# A nanobody against a Clostridioides difficile isochorismatase family protein

The nanobody covers a patch of this isochorismatase family protein formed by the charged face of a helix and a neighbouring loop rich in hydrophobic side chains. All structures and binding effects here come from computation, not from experiment.

Target sequence: MSIALILIDIQNDYFKNGKCELFQSEETAENAKKILLFFRKNNLPVIHIQHISTDKTASFFLPNTHGSEINKIVFPLDNEEIIIKHTPDSFFETDLQSILEKKILLI

Starting nanobody: QVKLEESGGGLVQAGGSLRLSCAASGSTSSIYFMGWFRQAPGKEREFVADINLRRGTTYYADSVKGRFTIYRDNYKNTVYLQMNSLKPEDTAVYYCNAISYDSPPLYWGQGTQVTVSS

This is the structural model for those sequences.
């Protein structure tokens, strides 16, 4: 049985001065970092999900912007996979089937 | 352990320039980001600028964009903040910070005072 960490949409537009700041986003990222450190220390798999909007009229997570970058607190290592999604449902539906077969820990 | 030491602060007239330095020592190989925050008396600490040490990309607060430049010296584990066209509003204690991929989220320096007189 294997366990992987998935970090979903921890991106700058959800943080202070972002286009869609969420409540206590910095505290949430610091807590995610603690779990991330455990996975890194134990050589357990880490996967990052990054949303990039393909609709040019979208208000946040726009391509090639600081807002769509993964936040520096949990910034990915080279050996950690980054999966880019463009909509909430279509990309993740395929990956979710694969994820459920692997019993993955989500954040 | 990482230790951050700021220098280069001082008193300068409005319109003048200063360059701040932040030297990192200790276990520095795991540092991915370095940057600057500032805090004026009675105000919350605010973001100024940072640099992604791996990609070389930079980001600035709107209040300093076009006037401040962050850059690094690849040979000395040192990050600089060039501050041009200084305004009295830039008066603050400037703090260096660093983010490592393998340890708790933030390292902070002790700060260096910048005072801009009118």
């Amino acid at each position: 049985m294997s366990i992987a960490l998935i970090l979903i949409d921890i991106q700058n537009d959800y943080f202070k001065n972002g286009k869609c700041e969420l409540f206590q986003s910095e505290e949430t990222a610091e807590n995610a970092k603690k779990i991330l450190l455990f996975f890194r220390k134990n050589n357990l798999p880490v996967i990052h999900i990054q949303h990039i909007s393909t609709d040019k009229t979208a208000s946040f997570f726009l391509p090639n912007t600081h807002g769509s970058e993964i936040n520096k607190i949990v910034f990915p290592l080279d050996n950690e996979e980054i999966i880019i999604k463009h909509t909430p449902d279509s990309f993740f539906e395929t990956d979710l089937q694969s994820i459920l077969e692997k019993k993955i820990l989500l954040i | 352990q990482v230790k951050l030491e700021e220098s280069g602060g001082g008193l300068v007239q409005a319109g003048g320039s200063l360059r701040l330095s932040c030297a990192a020592s200790g276990s520095t190989s795991s540092i991915y980001f370095m940057g600057w925050f500032r805090q004026a008396p009675g105000k919350e600490r605010e973001f100024v600028a940072d640099i992604n040490l791996r990609r070389g990309t930079t980001y600035y607060a709107d209040s300093v964009k076009g006037r401040f430049t962050i850059y690094r010296d690849n040979y000395k584990n040192t990050v600089y903040l060039q501050m041009n066209s200084l305004k009295p509003e830039d008066t603050a204690v400037y703090y260096c910070n660093a983010i490592s991929y393998d340890s708790p989220p933030l390292y902070w320096g002790q700060g260096t005072q910048v005072t801009v007189s009118s």

Residues are numbered sequentially along each chain, without an antibody numbering scheme. The target's helix presents Glu30, Lys33, Leu37 and Arg40, mainly to the binder's CDR3. Its loop presents Lys72, Phe75 and Leu77 to all three CDRs, with His66 nearby. Each trial makes replacements in the parent, the best design so far, and is compared with it.

## Trial 1: Phe33→Gly + Tyr101→Gly

Predicted affinity decreases. In the parent, Phe33 rests against target Lys72 and Phe75, while Tyr101 covers target Leu77 and hydrogen-bonds through its backbone to Arg40. Losing both rings may cost too much packing in this parent, but the variant cannot be placed reliably, so its contacts are unknown.

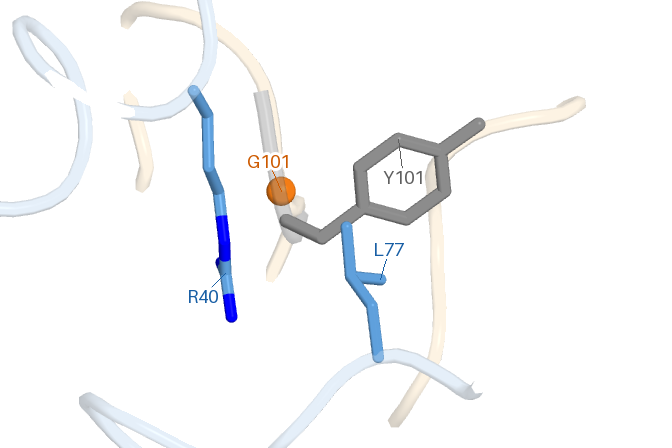
Tyr101→Gly is overlaid on the parent's pose near Arg40 and Leu77, with the old side chain gray, the new residue orange and target residues blue. Each close-up shows one of several predicted models, with close polar atoms joined by dashes; the description keeps to bonds found in a majority of the models.

## Trial 2: Phe33→Asp + Asp50→Gly + Pro105→Leu

This variant is a poorer predicted binder. It gives up Asp50's salt bridge to target Lys72, puts a charge where Phe33 meets target Phe75, and replaces the proline lying against target Glu30. No dependable pose emerges to show which matters most.

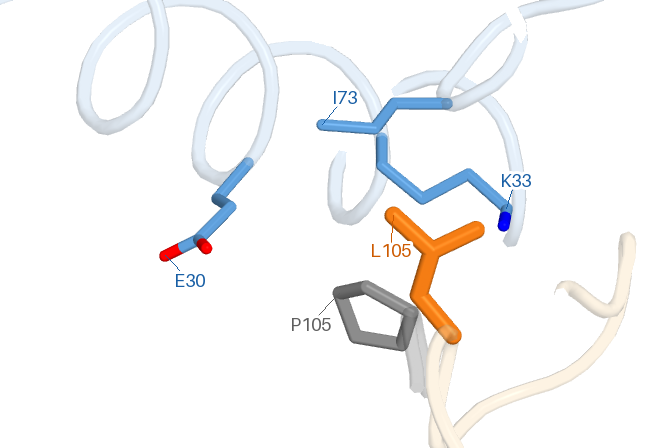
Pro105→Leu is overlaid on the parent's pose beside target Glu30, Lys33 and Ile73.

## Trial 3: Tyr59→His + Tyr101→Met + Pro105→Asn

The predicted effect is negative. The original residues lean on target His66, Leu77 and Glu30, respectively. Histidine offers a smaller ring, methionine a flexible chain and asparagine a looser backbone. Together they may fit less snugly, although the modelled arrangement is uncertain.

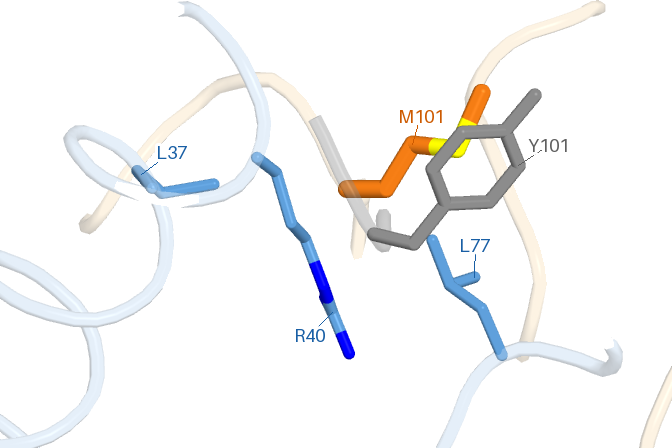
Tyr101→Met is shown with target Leu37, Arg40 and Leu77.

## Trial 4: Arg54→Ser + Tyr101→Gly

This pair is expected to hurt. Arg54 in CDR2 only grazes target Leu77, whereas Tyr101 sits against it. Shortening both may leave that leucine poorly covered here, but there is no trustworthy pose to check.

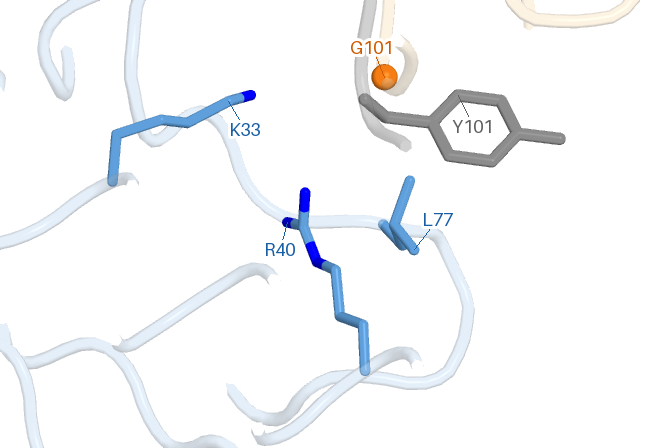
Tyr101→Gly is shown with target Lys33, Arg40 and Leu77.

## Trial 5: Phe33→Tyr + Ser103→Asp

These replacements are predicted to weaken binding. Tyrosine adds a hydroxyl to the ring beside target Lys72 and Phe75. Aspartate adds a charge where Ser103 brushes target Lys33 and Leu37, which could suit the lysine but not the leucine. With the pose unresolved, the cause remains open.

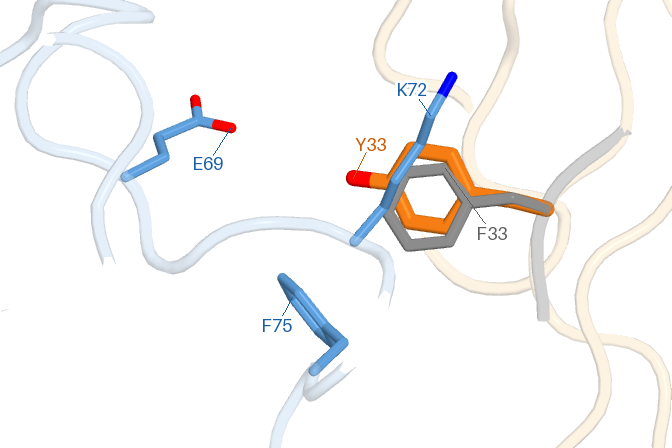
Phe33→Tyr is overlaid on the parent's pose near target Glu69, Lys72 and Phe75.

## Trial 6: Tyr59→Asp + Ser100→Met

Predicted affinity decreases. Aspartate lacks the broad face that Tyr59 lays against target His66. Ser100 bonds to target Lys33 through its backbone, which methionine could also do in principle. Lost aromatic packing is a plausible cause, though the variant's contacts cannot be established.

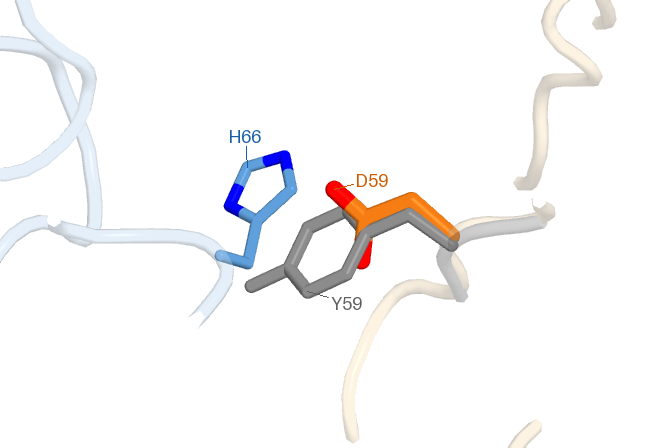
Tyr59→Asp is overlaid on the parent's pose next to target His66.

## Trial 7: Ile99→Ala + Tyr101→Gly

The result is a poorer predicted binder. Both replacements trim CDR3, taking away Ile99's bulk against target Lys72 and Tyr101's against Leu77. In this parent the remaining contacts may not compensate, and the model finds no convincing placement.

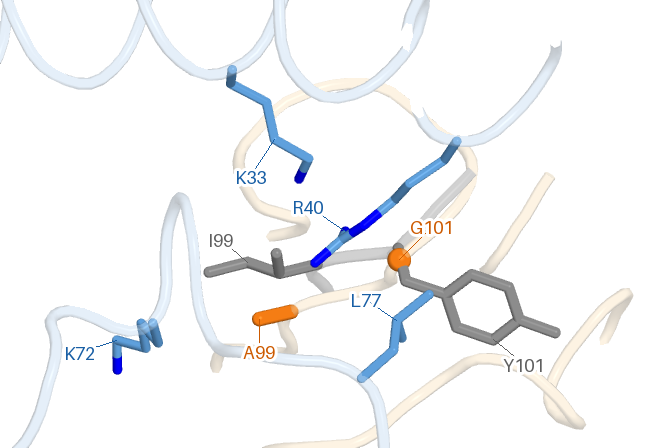
Ile99→Ala and Tyr101→Gly are shown with target Lys33, Arg40, Lys72 and Leu77.

## Trial 8: Tyr59→Asp + Ile99→Ala

The predicted effect is negative. Side chains that meet target His66 and Lys72 both shrink, and the pose becomes uncertain. Every variant lacking Tyr59 has lost ground, which suggests a role for its ring, although it is never replaced alone.

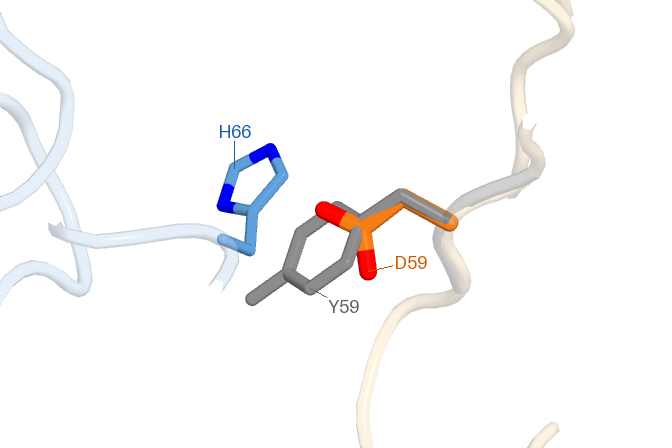
Tyr59→Asp is overlaid on the parent's pose beside target His66.

## Trial 9: Ser103→Ala + Pro105→Glu

Predicted affinity increases. Where Ser103 only skims target Lys33 and Leu37, Ala103 makes a backbone hydrogen bond to Lys33. Glu105 gives up the proline's contact with target Glu30 and finds no steady partner, while the binder's Pro104 settles against target Leu37.

Because the gains involve backbone and an unchanged neighbour, the pair probably lets CDR3 sit differently on the helix. Both replacements pass into the new parent.

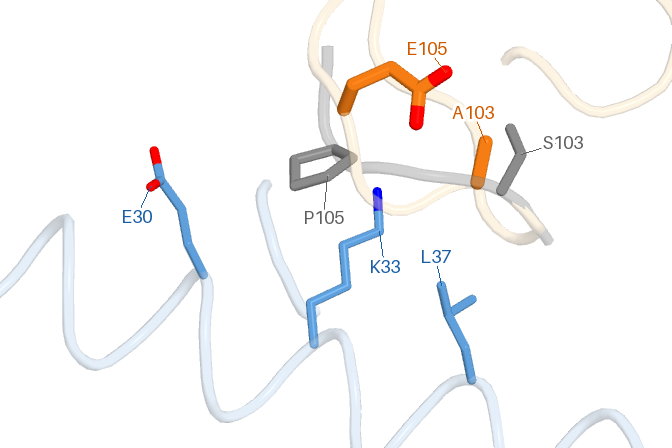
Ser103→Ala and Pro105→Glu are shown with target Glu30, Lys33 and Leu37.

## Trial 10: Asp50→Trp + Ala103→Gln

This pair is expected to hurt badly. Tryptophan puts a bulky, neutral ring in place of the carboxylate paired with target Lys72. Glutamine enlarges the residue whose backbone bonds to target Lys33. Lost charge pairing or crowding could be responsible, but no reliable pose distinguishes them.

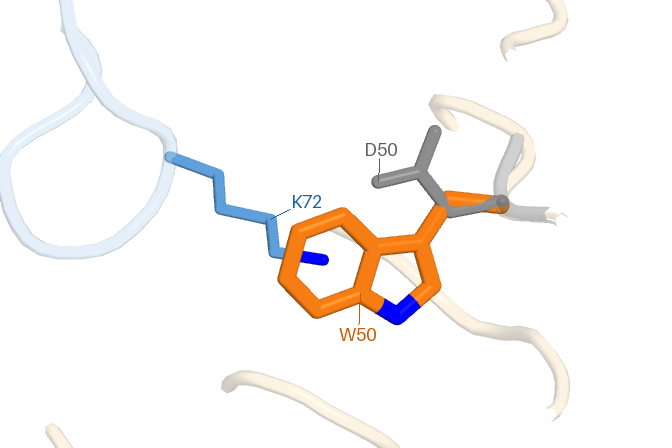
Asp50→Trp is overlaid on the parent's pose at target Lys72.

## Trial 11: Ile99→Ala + Tyr101→Gly

This variant is a better predicted binder. Ala99 keeps only light contact with target Lys72, and Gly101 grazes Leu37, giving up the tyrosine's contacts with Arg40 and Leu77. Elsewhere, the binder's Tyr32 gains a hydrogen bond to target Lys33, and the backbone of framework Phe47 gains one to target Asn17. Against these gains, the binder's Arg55 leaves target Phe75, and its Glu44 comes close to the like charge of target Glu21.

The same pair is unfavorable in trial 7, so its effect depends on having Ala103 and Glu105 in place. A slimmer CDR3 may now allow the whole nanobody to reseat. Both replacements are carried forward.

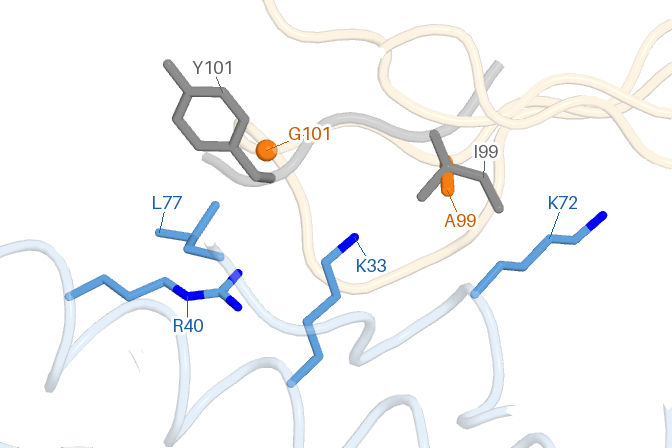
Ile99→Ala and Tyr101→Gly are shown with target Lys33, Arg40, Lys72 and Leu77.

## Trial 12: Phe33→Ile + Ala99→Thr + Leu106→Phe

Predicted affinity decreases sharply. All three binder positions border target Lys72, with Phe33 also meeting Phe75 and Leu106 meeting Ile73. Two β-branched side chains and a new ring may fit poorly around the lysine, though the model cannot place this variant with confidence.

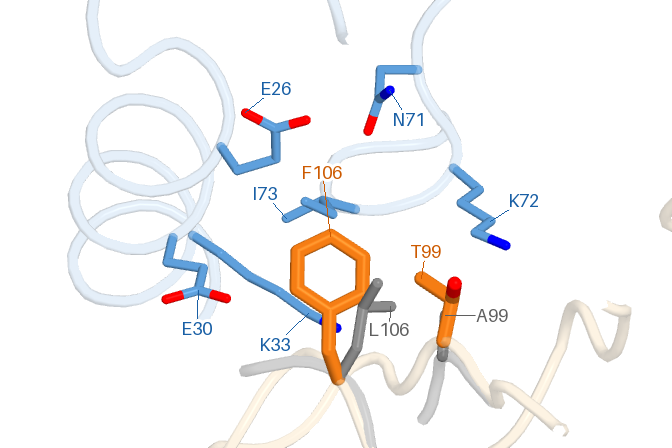
Leu106→Phe and Ala99→Thr are overlaid on the parent's pose near target Glu30, Lys33, Lys72 and Ile73.

## Trial 13: Phe33→Gly + Arg54→Ser + Ser100→Asp

These replacements are predicted to strengthen binding. Gly33 retains only a trace of the ring's contact with target Lys72 and Phe75. Ser54 lies against target Leu77, which arginine merely brushes, and hydrogen-bonds to the backbone of target Asp78. Asp100 keeps the backbone bond to target Lys33, whose charge it may also complement.

The binder's Tyr32 now nestles against target Lys33, Ile73 and Leu77, while losing a hydrogen bond to the backbone of Lys72. The Phe47 bond disappears, as does the unfavorable approach of Glu44. Smaller side chains plausibly let CDR1 and CDR2 draw closer to the target loop. Context again seems to matter, since Gly33 and Ser54 appear in the losing variants of trials 1 and 4. All three join the parent.

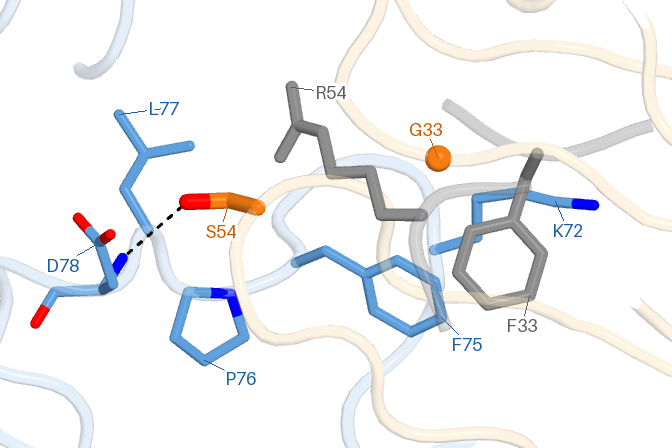
Phe33→Gly and Arg54→Ser are shown with target Lys72, Phe75, Pro76, Leu77 and Asp78.

## Trial 14: Met34→Gln + Asn52→Asp

The predicted effect is strongly negative. Asn52 rests on target Phe75 and hydrogen-bonds to the backbone of Pro76, a bond that aspartate cannot donate. Met34 hardly reaches target Lys72, but usually points into a nanobody's core, where glutamine may be unwelcome. The pose is too uncertain to test either explanation.

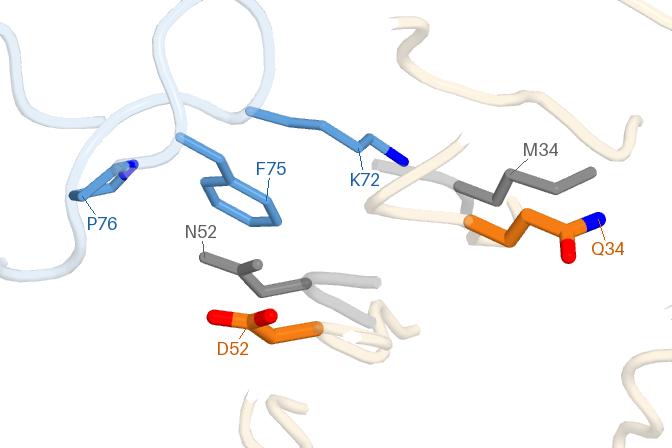
Asn52→Asp and Met34→Gln are shown with target Lys72, Phe75 and Pro76.

## Trial 15: Gly33→Ile + Ala103→Ser

This is a much poorer predicted binder. Isoleucine restores bulk beside target Lys72 and Phe75, and serine reverses a replacement associated with the backbone bond to target Lys33. Either could disturb the closer fit, and no credible pose is found.

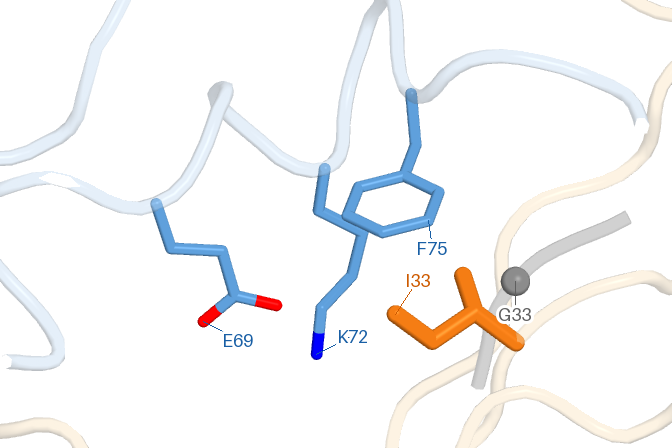
Gly33→Ile is shown with target Glu69, Lys72 and Phe75.

## Trial 16: Asp50→Gln + Asn52→Phe + Glu105→Asp

Predicted affinity decreases steeply. Glutamine cannot keep Asp50's salt bridge to target Lys72, nor phenylalanine the bond from Asn52 to target Pro76. Glu105 only skirts target Glu30 and Lys33, so the CDR2 replacements are the likelier cause, though the new contacts are unknown.

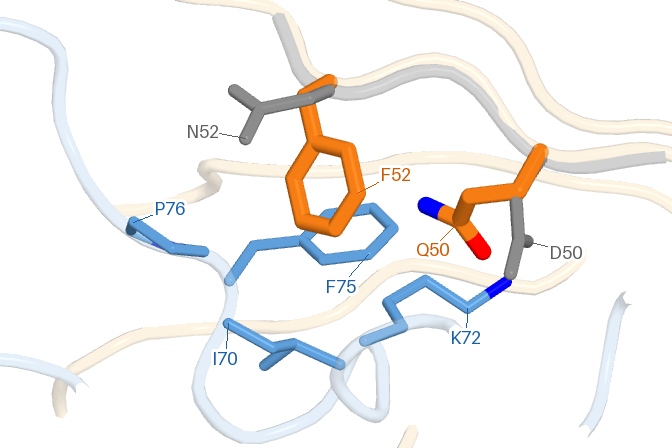
Asn52→Phe and Asp50→Gln are overlaid on the parent's pose near target Ile70, Lys72, Phe75 and Pro76.

## Trial 17: Ser54→Arg + Asn97→Ala

The pair is predicted to weaken binding greatly. Arginine returns a long chain to the spot where serine meets target Leu77 and Asp78. Alanine removes the amide with which Asn97 hydrogen-bonds to target Lys72. Both losses may contribute, but the variant's position is undetermined.

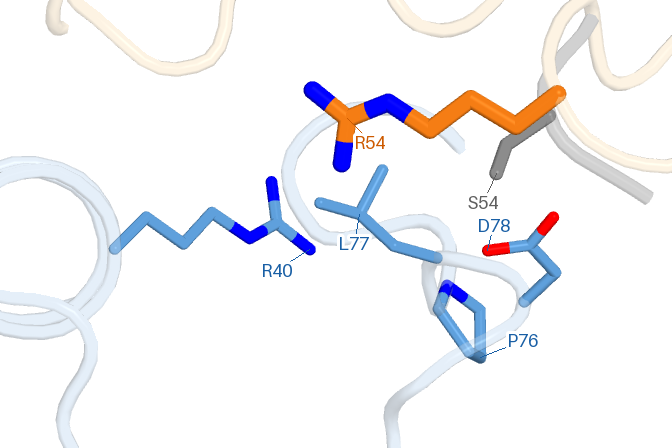
Ser54→Arg is overlaid on the parent's pose near target Arg40, Pro76, Leu77 and Asp78.

## Trial 18: Gly35→Gln + Gly101→Trp

These replacements are expected to hurt severely. The two glycines lightly touch target Lys72 and Leu37, respectively. Large side chains may crowd the interface or distort the binder, an inference that lacks a firm pose to support it.

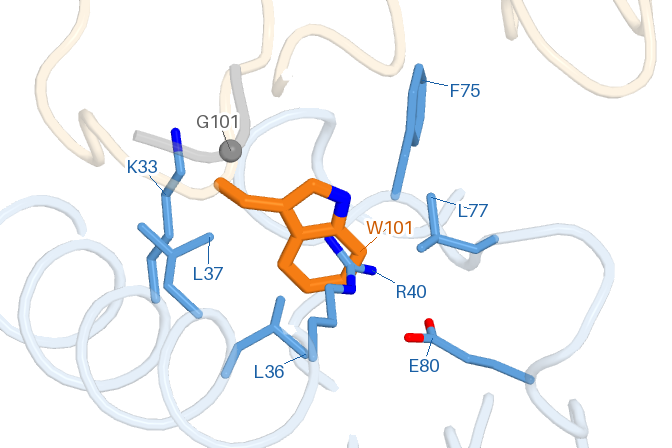
Gly101→Trp is overlaid on the parent's pose near target Lys33, Leu37, Arg40, Phe75 and Leu77.

## What this target wants from a binder

The best design comes from trial 13: QVKLEESGGGLVQAGGSLRLSCAASGSTSSIYGMGWFRQAPGKEREFVADINLSRGTTYYADSVKGRFTIYRDNYKNTVYLQMNSLKPEDTAVYYCNAADGDAPELYWGQGTQVTVSS

It carries Phe33→Gly + Arg54→Ser + Ile99→Ala + Ser100→Asp + Tyr101→Gly + Ser103→Ala + Pro105→Glu. It is a far better predicted binder than the start, with an interface modelled at moderate confidence.

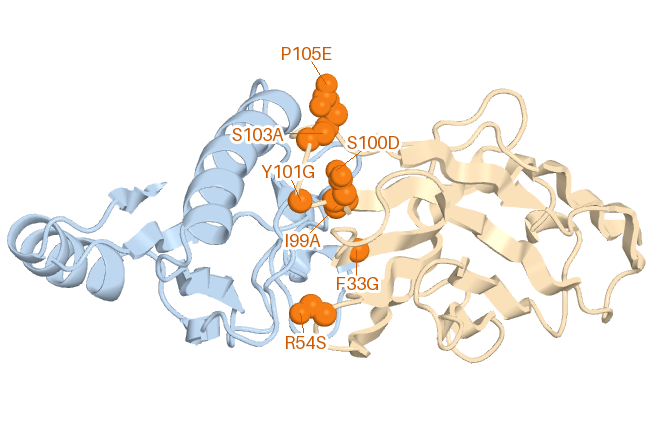
The final complex has the target in pale blue, the binder in pale orange and the side chains that differ from the start as orange spheres.

The predictions favor surrounding target Lys72 with an acidic partner, Asp50, and a neutral hydrogen-bonding one, Asn97. The target's hydrophobic Ile73, Phe75 and Leu77 suit the ring of binder Tyr32, assisted by Leu106 at Ile73 and Tyr59 at Phe75. The exposed target backbone from Pro76 to Glu80 takes hydrogen bonds from the polar side chains of Asn52, Ser54 and Arg55. On the helix, target Lys33 bonds to the backbone of binder Asp100 and Ala103, while Pro104 rests on target Lys34.

Small residues at binder positions 33, 54, 99, 101 and 103 are favored in combination, since several help only in a suitable parent. The predictions argue against restoring bulk there or removing the polar partners of target Lys72 and Pro76. Every trial makes several replacements, so these preferences describe a set of residues working together.